The target was an RsmE family RNA methyltransferase from an unclassified Deinococcus.

Target sequence: MTADRPDQSRPDQPRADLPRHRVRVPALSAVMTLGPGEARHLHVLRLRAGDALRVFDGQGAEALATLTELEEVRATLHLGEAIETHLETPYPVTLAVALLKGDKLSDVVRAATELGVSAVQLTVTSRADAREIGAQKLERLNRVAQEAAKQSRRNVIPPVLAPIPLAGVPLAGQVFVAQPGSNTRLTDV

Starting minibinder sequence: DDDPSIHIILDADDDYAESVIPLIAYLFRPLPNGEFRDEDETETVTVESDGDKVEWTFSRPRRRRR

Backbone model:
């Protein structure tokens, strides 16, 4: 093996020898049980008892697992070796964003998750936005984050946190503010 | 030693919502040196959204308590 490569700073790539399918579990443990939705998904993927897959906990851990039992509404997995990944930055980034109208907040959550954010903190600004978010919409935003993390092969699912006043956002650590300025698309005159 | 957390506060309303995604994409690109700390007080970031250029100011807030 000749070491004549010009750049060694490339991010790690997924190992080609790993099982293709990944499943979220609540916690990594020696034996893990999946409920009906997940079991049905495994049937759709045509997995069988004895097949290997990857499990992740949404908290940054990932491991090999073996499907040991697959029933109509239940599956049992046995934990295997941990999988080392480098898909997360070494420092957590929280994005604080105000409540937005329409589908825009979902789009922001999806994009931020794909880009590696560690959490999305919703805020209510002092600009007299009195918007509230219902529990079902907040839950939907968290599902958006979960799906985006899965598509991006992240082992961390960033939470979308219920709104707090902007003044309540922590000022400890490194804090940055992005504020919009004038629109450069003034008149076409 | 603590690894400091990073908080990015987007001070925007619906009028600028469509430029938020390109702004995030600019701010979160992997840095070549692996650092996210910016010693500059203010940076102007121009992003495109739907053919429009939107200017954002990216800065550290002044501290009063720490």
């Amino acid at each position: 093996m000749t070491a004549d490569r010009p750049d060694q700073s490339r991010p790690d790539q997924p190992r080609a020898d790993l099982p293709r399918h990944r499943v979220r579990v609540p916690a990594l443990s020696a034996v893990m049980t999946l409920g009906p939705g997940e079991a049905r998904h495994l049937h759709v993927l045509r997995l069988r008892a004895g097949d290997a897959l990857r499990v992740f906990d949404g908290q940054g851990a990932e491991a090999l697992a073996t499907l040991t039992e697959l029933e109509e509404v239940r599956a049992t997995l046995h934990l295997g070796e941990a999988i080392e990944t480098h898909l997360e930055t070494p420092y957590p980034v929280t994005l604080a964003v105000a409540l937005l109208k329409g589908d825009k907040l979902s789009d922001v959550v999806r994009a931020a998750t794909e880009l590696g954010v560690s959490a999305v903190q919703l805020t209510v600004t002092s600009r007299a936005d009195a918007r509230e978010i219902g529990a079902q919409k907040l839950e939907r935003l968290n599902r958006v984050a979960q799906e985006a993390a899965k598509q991006s092969r992240r082992n961390v699912i960033p939470p979308v946190l219920a709104p707090i006043p902007l003044a309540g956002v922590p000022l400890a650590g490194q804090v940055f503010v992005a504020q919009p300025g004038s629109n450069t698309r003034l008149t076409d005159v | 030693d603590d690894d400091p957390s990073i908080h990015i506060i987007l001070d925007a309303d619906d009028d600028y919502a469509e430029s938020v995604i390109p702004l995030i994409a600019y701010l979160f690109r992997p840095l070549p040196n692996g650092e996210f700390r910016d010693e500059d007080e203010t940076e102007t970031v121009t992003v495109e959204s739907d053919g429009d250029k939107v200017e954002w100011t990216f800065s550290r807030p002044r501290r009063r308590r720490r």

All structures and effects described here were computed, and none was measured experimentally.

The first design carried H7Q and was predicted to bind more weakly than the starting sequence, which remained the reference, or best design so far. In the binder's first strand, His7 had rested against the target's Thr94 and Pro170. Gln7 kept the backbone hydrogen bonds with target Gln174 and Phe176, touched Val175, and hydrogen-bonded to the backbone of Pro170 and Ala172. These gains apparently did not repay the lost ring packing.

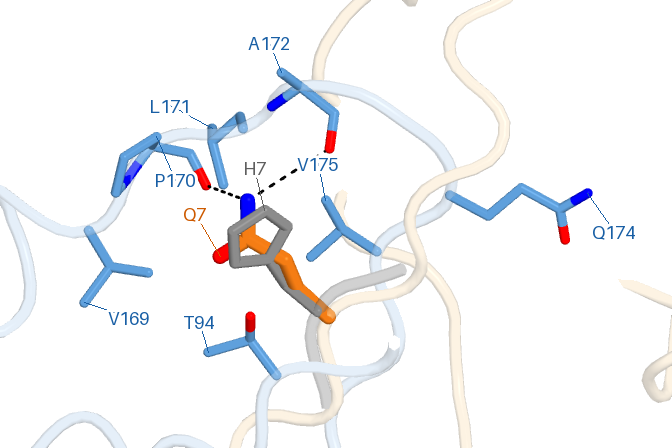
H7Q near target Thr94, Pro170, Ala172 and Val175, with the old side chain in gray, the new one in orange and target residues in blue. Dashes in these pictures mark polar contacts in a single prediction; the discussion ignores those that don't recur across predictions.

P4S, in the binder's N-terminal loop, lowered the predicted affinity and was discarded. Pro4 and Ser4 both only grazed the target's Tyr91 and Pro92, so the contacts offered no explanation. Proline restricts the backbone and may have steadied the approach to the first strand.

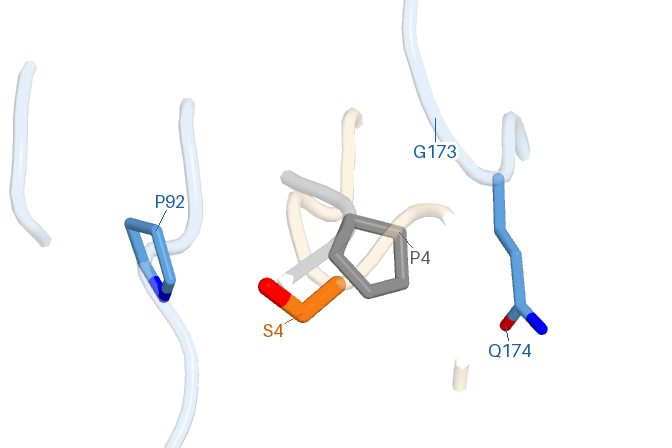
P4S beside target Pro92, Gly173 and Gln174.

With P4M at the same position, binding was again predicted to be weaker, and the reference stood. Met4 made a fuller contact with target Tyr91 than proline had. Since both a small polar and a longer nonpolar replacement lost ground, proline's rigidity may have mattered more than side-chain contact.

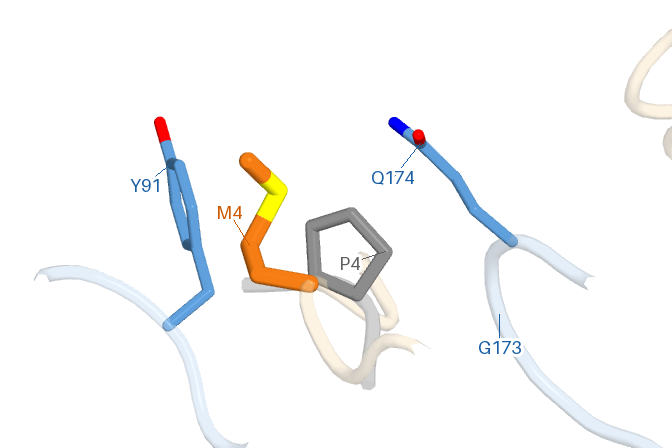
P4M beside target Tyr91, Gly173 and Gln174.

The next design combined H7Q with P32R and was predicted to bind more tightly, becoming the new reference. Gln7 made the same contacts as before. In the binder's helix, Pro32 had had no lasting contact with the target, whereas Arg32 hydrogen-bonded to the backbone of target Leu115. Elsewhere, binder Asp11 gained contact with target Leu166 and lost its salt bridge to Arg127. Because H7Q alone had been unfavorable, the gain probably came from the long hydrogen-bond donor at position 32 or from the combination, although P32R was never tested alone.

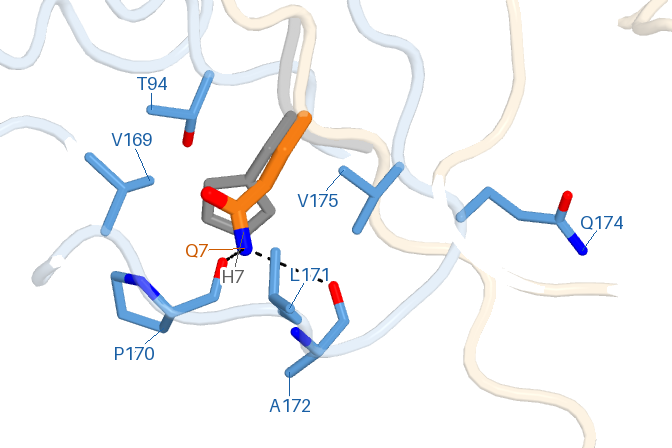
H7Q in the design with P32R, near target Thr94, Pro170, Ala172 and Val175.

Predicted affinity fell when A12V and E18I were made together, and neither was kept. Binder Ala12, in the loop after the first strand, had sat against target Pro180, but the bulkier valine only brushed it and nearby residues. In the binder's helix, Ile18 could not replace the salt bridge from Glu18 to target Lys104. Binder Asp11 also traded target Leu166 for Arg127 again, and Gln7 lost its bond to target Ala172. Either substitution could have caused the decline.

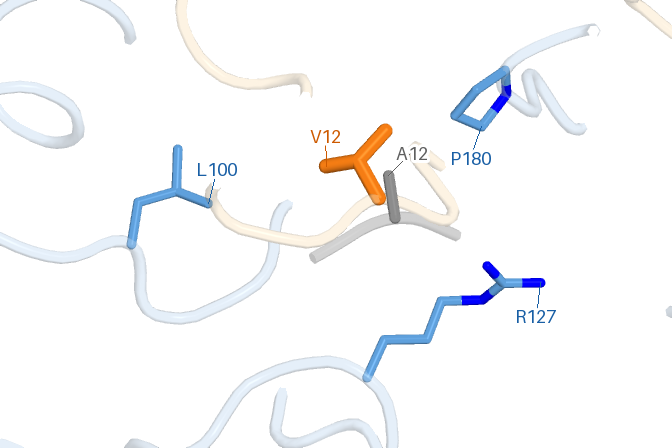
A12V among target Leu100, Arg127 and Pro180.

D3S with E18D left the predicted affinity about the same, so the reference was retained. Near the binder's N-terminus, Ser3 gave up the contact of Asp3 with target Gly173. Asp18, though shorter than glutamate, still formed the salt bridge with target Lys104, suggesting that either acid could serve there.

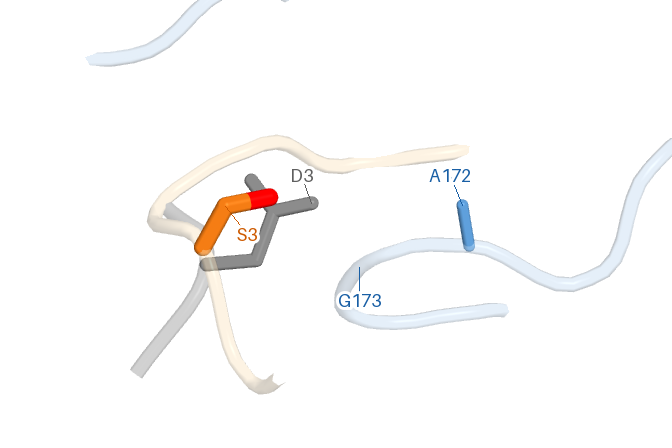
D3S beside target Ala172 and Gly173.

The design with P61L was predicted to bind more tightly and replaced the reference. Just beyond the binder's third strand, Pro61 had lain against target Val175 and Val177. Leu61 preserved this nonpolar contact and added backbone hydrogen bonding with Val175. Unlike proline, leucine has a backbone NH to donate, which probably let the pairing between binder and target strands run further.

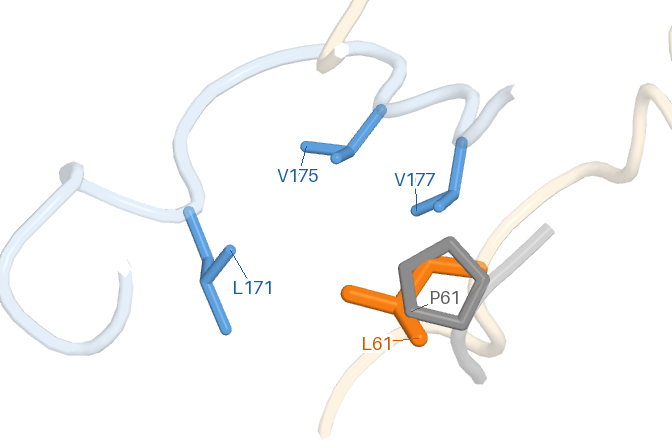
P61L beside target Leu171, Val175 and Val177.

V20K together with E55R was predicted to bind far more weakly and was rejected. The complex could no longer be modelled reliably, so the new contacts were unknown. In the reference, Val20 of the binder's helix had met target Val108, and Glu55 of its third strand had formed backbone hydrogen bonds with target Gly181. Lysine may have brought a charge into a nonpolar contact, while arginine reversed a charge at the end of the strand pairing. Their effects could not be separated.

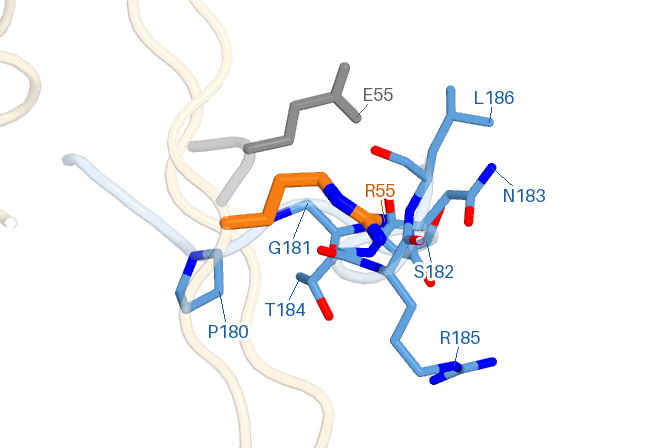
E55R laid onto the earlier design's pose, near target Pro180, Gly181, Asn183 and Arg185.

I24L, in the binder's helix, made little difference to predicted affinity and was not adopted. Ile24 had contacted target Leu95, Ala112 and Leu115, of which Leu24 kept only Leu95. Binder Ile9 also shifted from target Val169 to Val177, and binder Asp13 lost a salt bridge to target Arg127. This nonpolar patch seemed to tolerate either isomer.

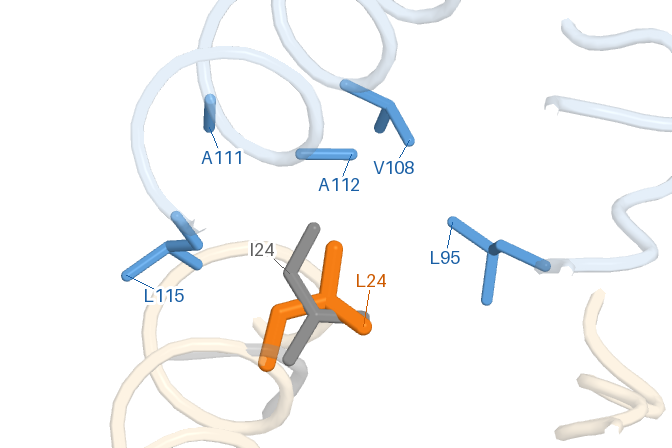
I24L facing target Leu95, Val108, Ala111, Ala112 and Leu115.

After D13N, predicted affinity was essentially unchanged, and the reference stayed. The neutral Asn13 lost the salt bridge from this binder loop to target Arg127 and came only lightly against Leu100. That bridge therefore appeared to contribute little, as is common for charge pairs exposed to water.

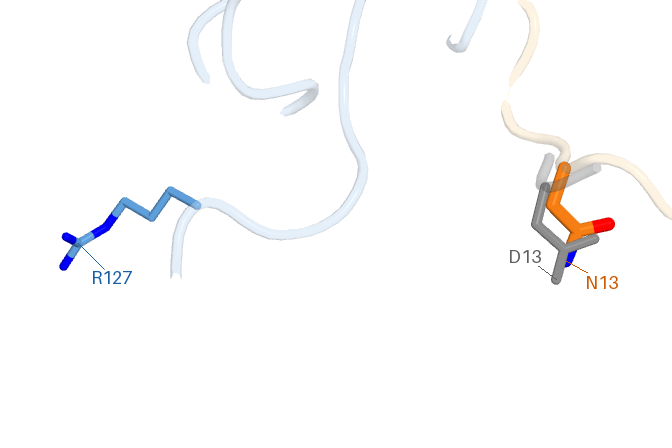
D13N near target Arg127.

Predicted affinity was higher with I8L, and this design became the reference. In the binder's first strand, Leu8 kept the backbone hydrogen bonds with target Thr94 and Ala96 and the contact with Leu95, but met Phe176 in place of Val93. Binder Pro4 and Leu31 gained contact with target Pro92 and Phe176, respectively, and binder Thr57 hydrogen-bonded to the backbone of target Gly181. Binder Gln7 lost its bond to target Ala172, and binder Phe58 its contact with target Ala178. Leucine branches further from the backbone than isoleucine, which may have improved the fit around the target's aromatic ring.

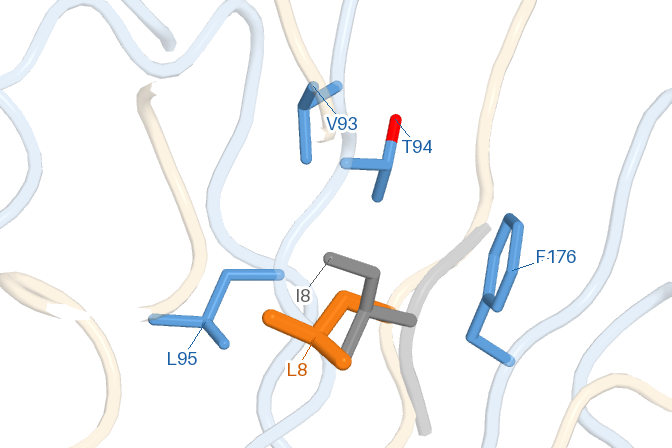
I8L among target Val93, Thr94, Leu95 and Phe176.

S59R, in the binder's third strand, was predicted to bind about as tightly as the reference and was set aside. Like serine, Arg59 engaged target Val177 through backbone hydrogen bonding, and its long side chain added no contact. Binder Thr57 lost its bond to target Gly181. Position 59 seemed to contribute mainly through its backbone.

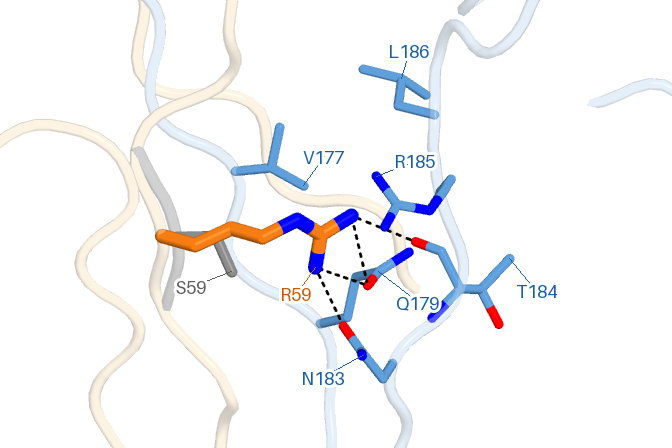
S59R near target Val177, Gln179, Arg185 and Leu186.

The neighboring substitution R60Q had no clear effect on predicted affinity and was not carried forward. Gln60 lost arginine's packing against target Gln174 but still hydrogen-bonded to it and lay against Phe176. A positive charge was apparently unnecessary for these interactions.

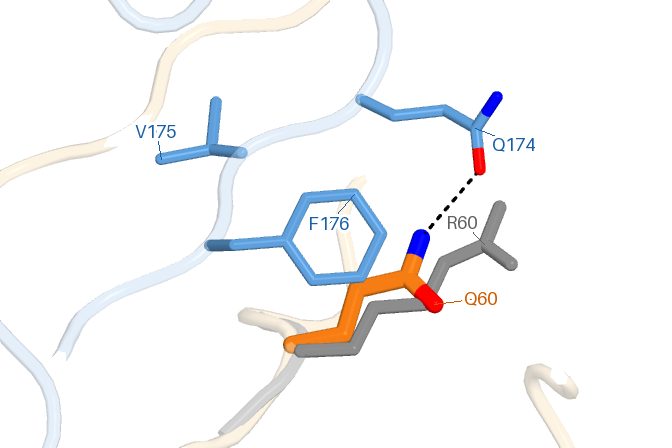
R60Q beside target Gln174, Val175 and Phe176.

With D11I, just after the binder's first strand, predicted affinity stayed level and the reference was kept. Ile11 retained the backbone hydrogen bonding with target Ala178 and the contacts with Leu166 and Gln179. It lost aspartate's hydrogen bond to Gln179 and reached Val177 instead, so added nonpolar contact may have offset the polar loss.

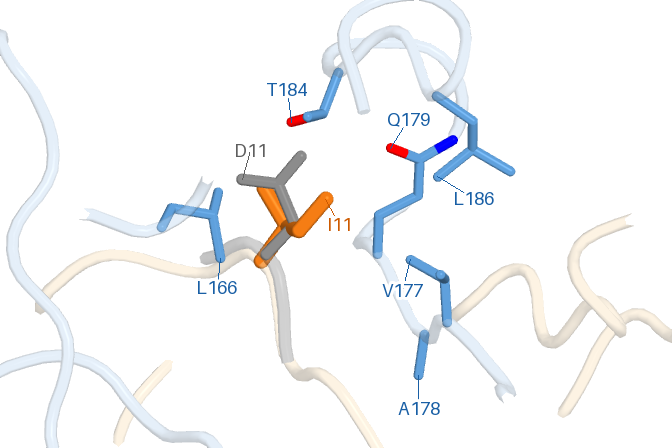
D11I among target Leu166, Val177, Ala178 and Gln179.

The design with L10Q was predicted to bind more weakly and was dropped. In the binder's first strand, Leu10 had nestled against target Leu95 and Val97, whereas Gln10 kept only the backbone hydrogen bonding with Ala96. Binder Asp13 gained contact with target Arg127, and binder Thr57 lost its bond to target Gly181. A polar amide probably suited this hydrophobic surface poorly.

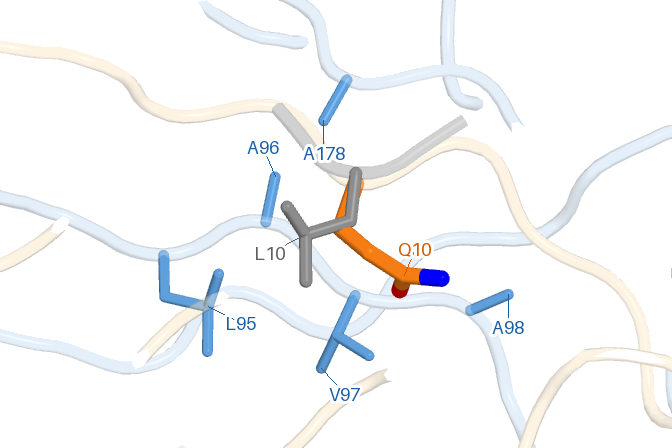
L10Q facing target Leu95, Ala96, Val97 and Ala98.

The best design overall carried H7Q, I8L, P32R and P61L, and was predicted to bind far more tightly than the starting sequence, with a confidently modelled interface.

Final sequence: DDDPSIQLILDADDDYAESVIPLIAYLFRPLRNGEFRDEDETETVTVESDGDKVEWTFSRLRRRRR

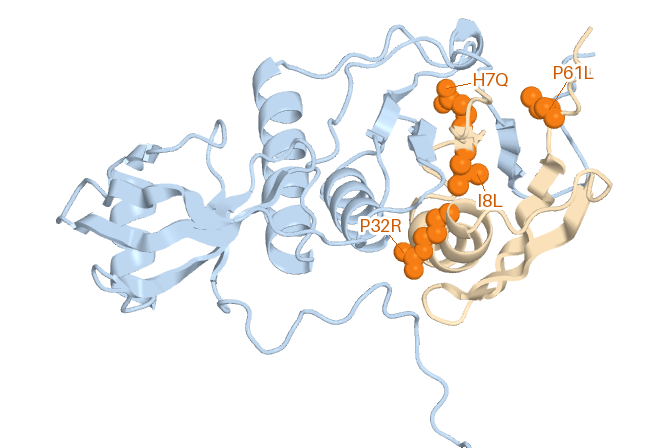
The final complex, with the target in pale blue, the binder in pale orange and side chains that differ from the start as orange spheres.

Taken together, the predictions favored a binder that paired its strands with the target's. Binder residues 5 to 11 hydrogen-bonded to target backbone at Pro92 to Ala96 and Gln174 to Ala178, while residues 55 to 61 followed Val175 to Gly181. Nonpolar side chains lined this framework. Leucine was preferred at binder positions 8 and 10, facing target Leu95, Val97 and Phe176, and at 61, where it offered both a backbone NH and contact with target Val175 and Val177. Binder residues 20, 21, 24 and 28 covered the target helix from Val108 to Leu115, with either isoleucine or leucine accepted at 24.

At the margins, the predictions favored proline at binder position 4 and, more tentatively, arginine at 32 to reach the backbone of target Leu115 and an acid at 18 opposite target Lys104. Binder positions 11, 13, 59 and 60 tolerated the alternatives tried. The changes to avoid were a polar side chain at 10, loss of proline at 4, glutamine at 7 on its own, the pairing of A12V with E18I and, most of all, that of V20K with E55R.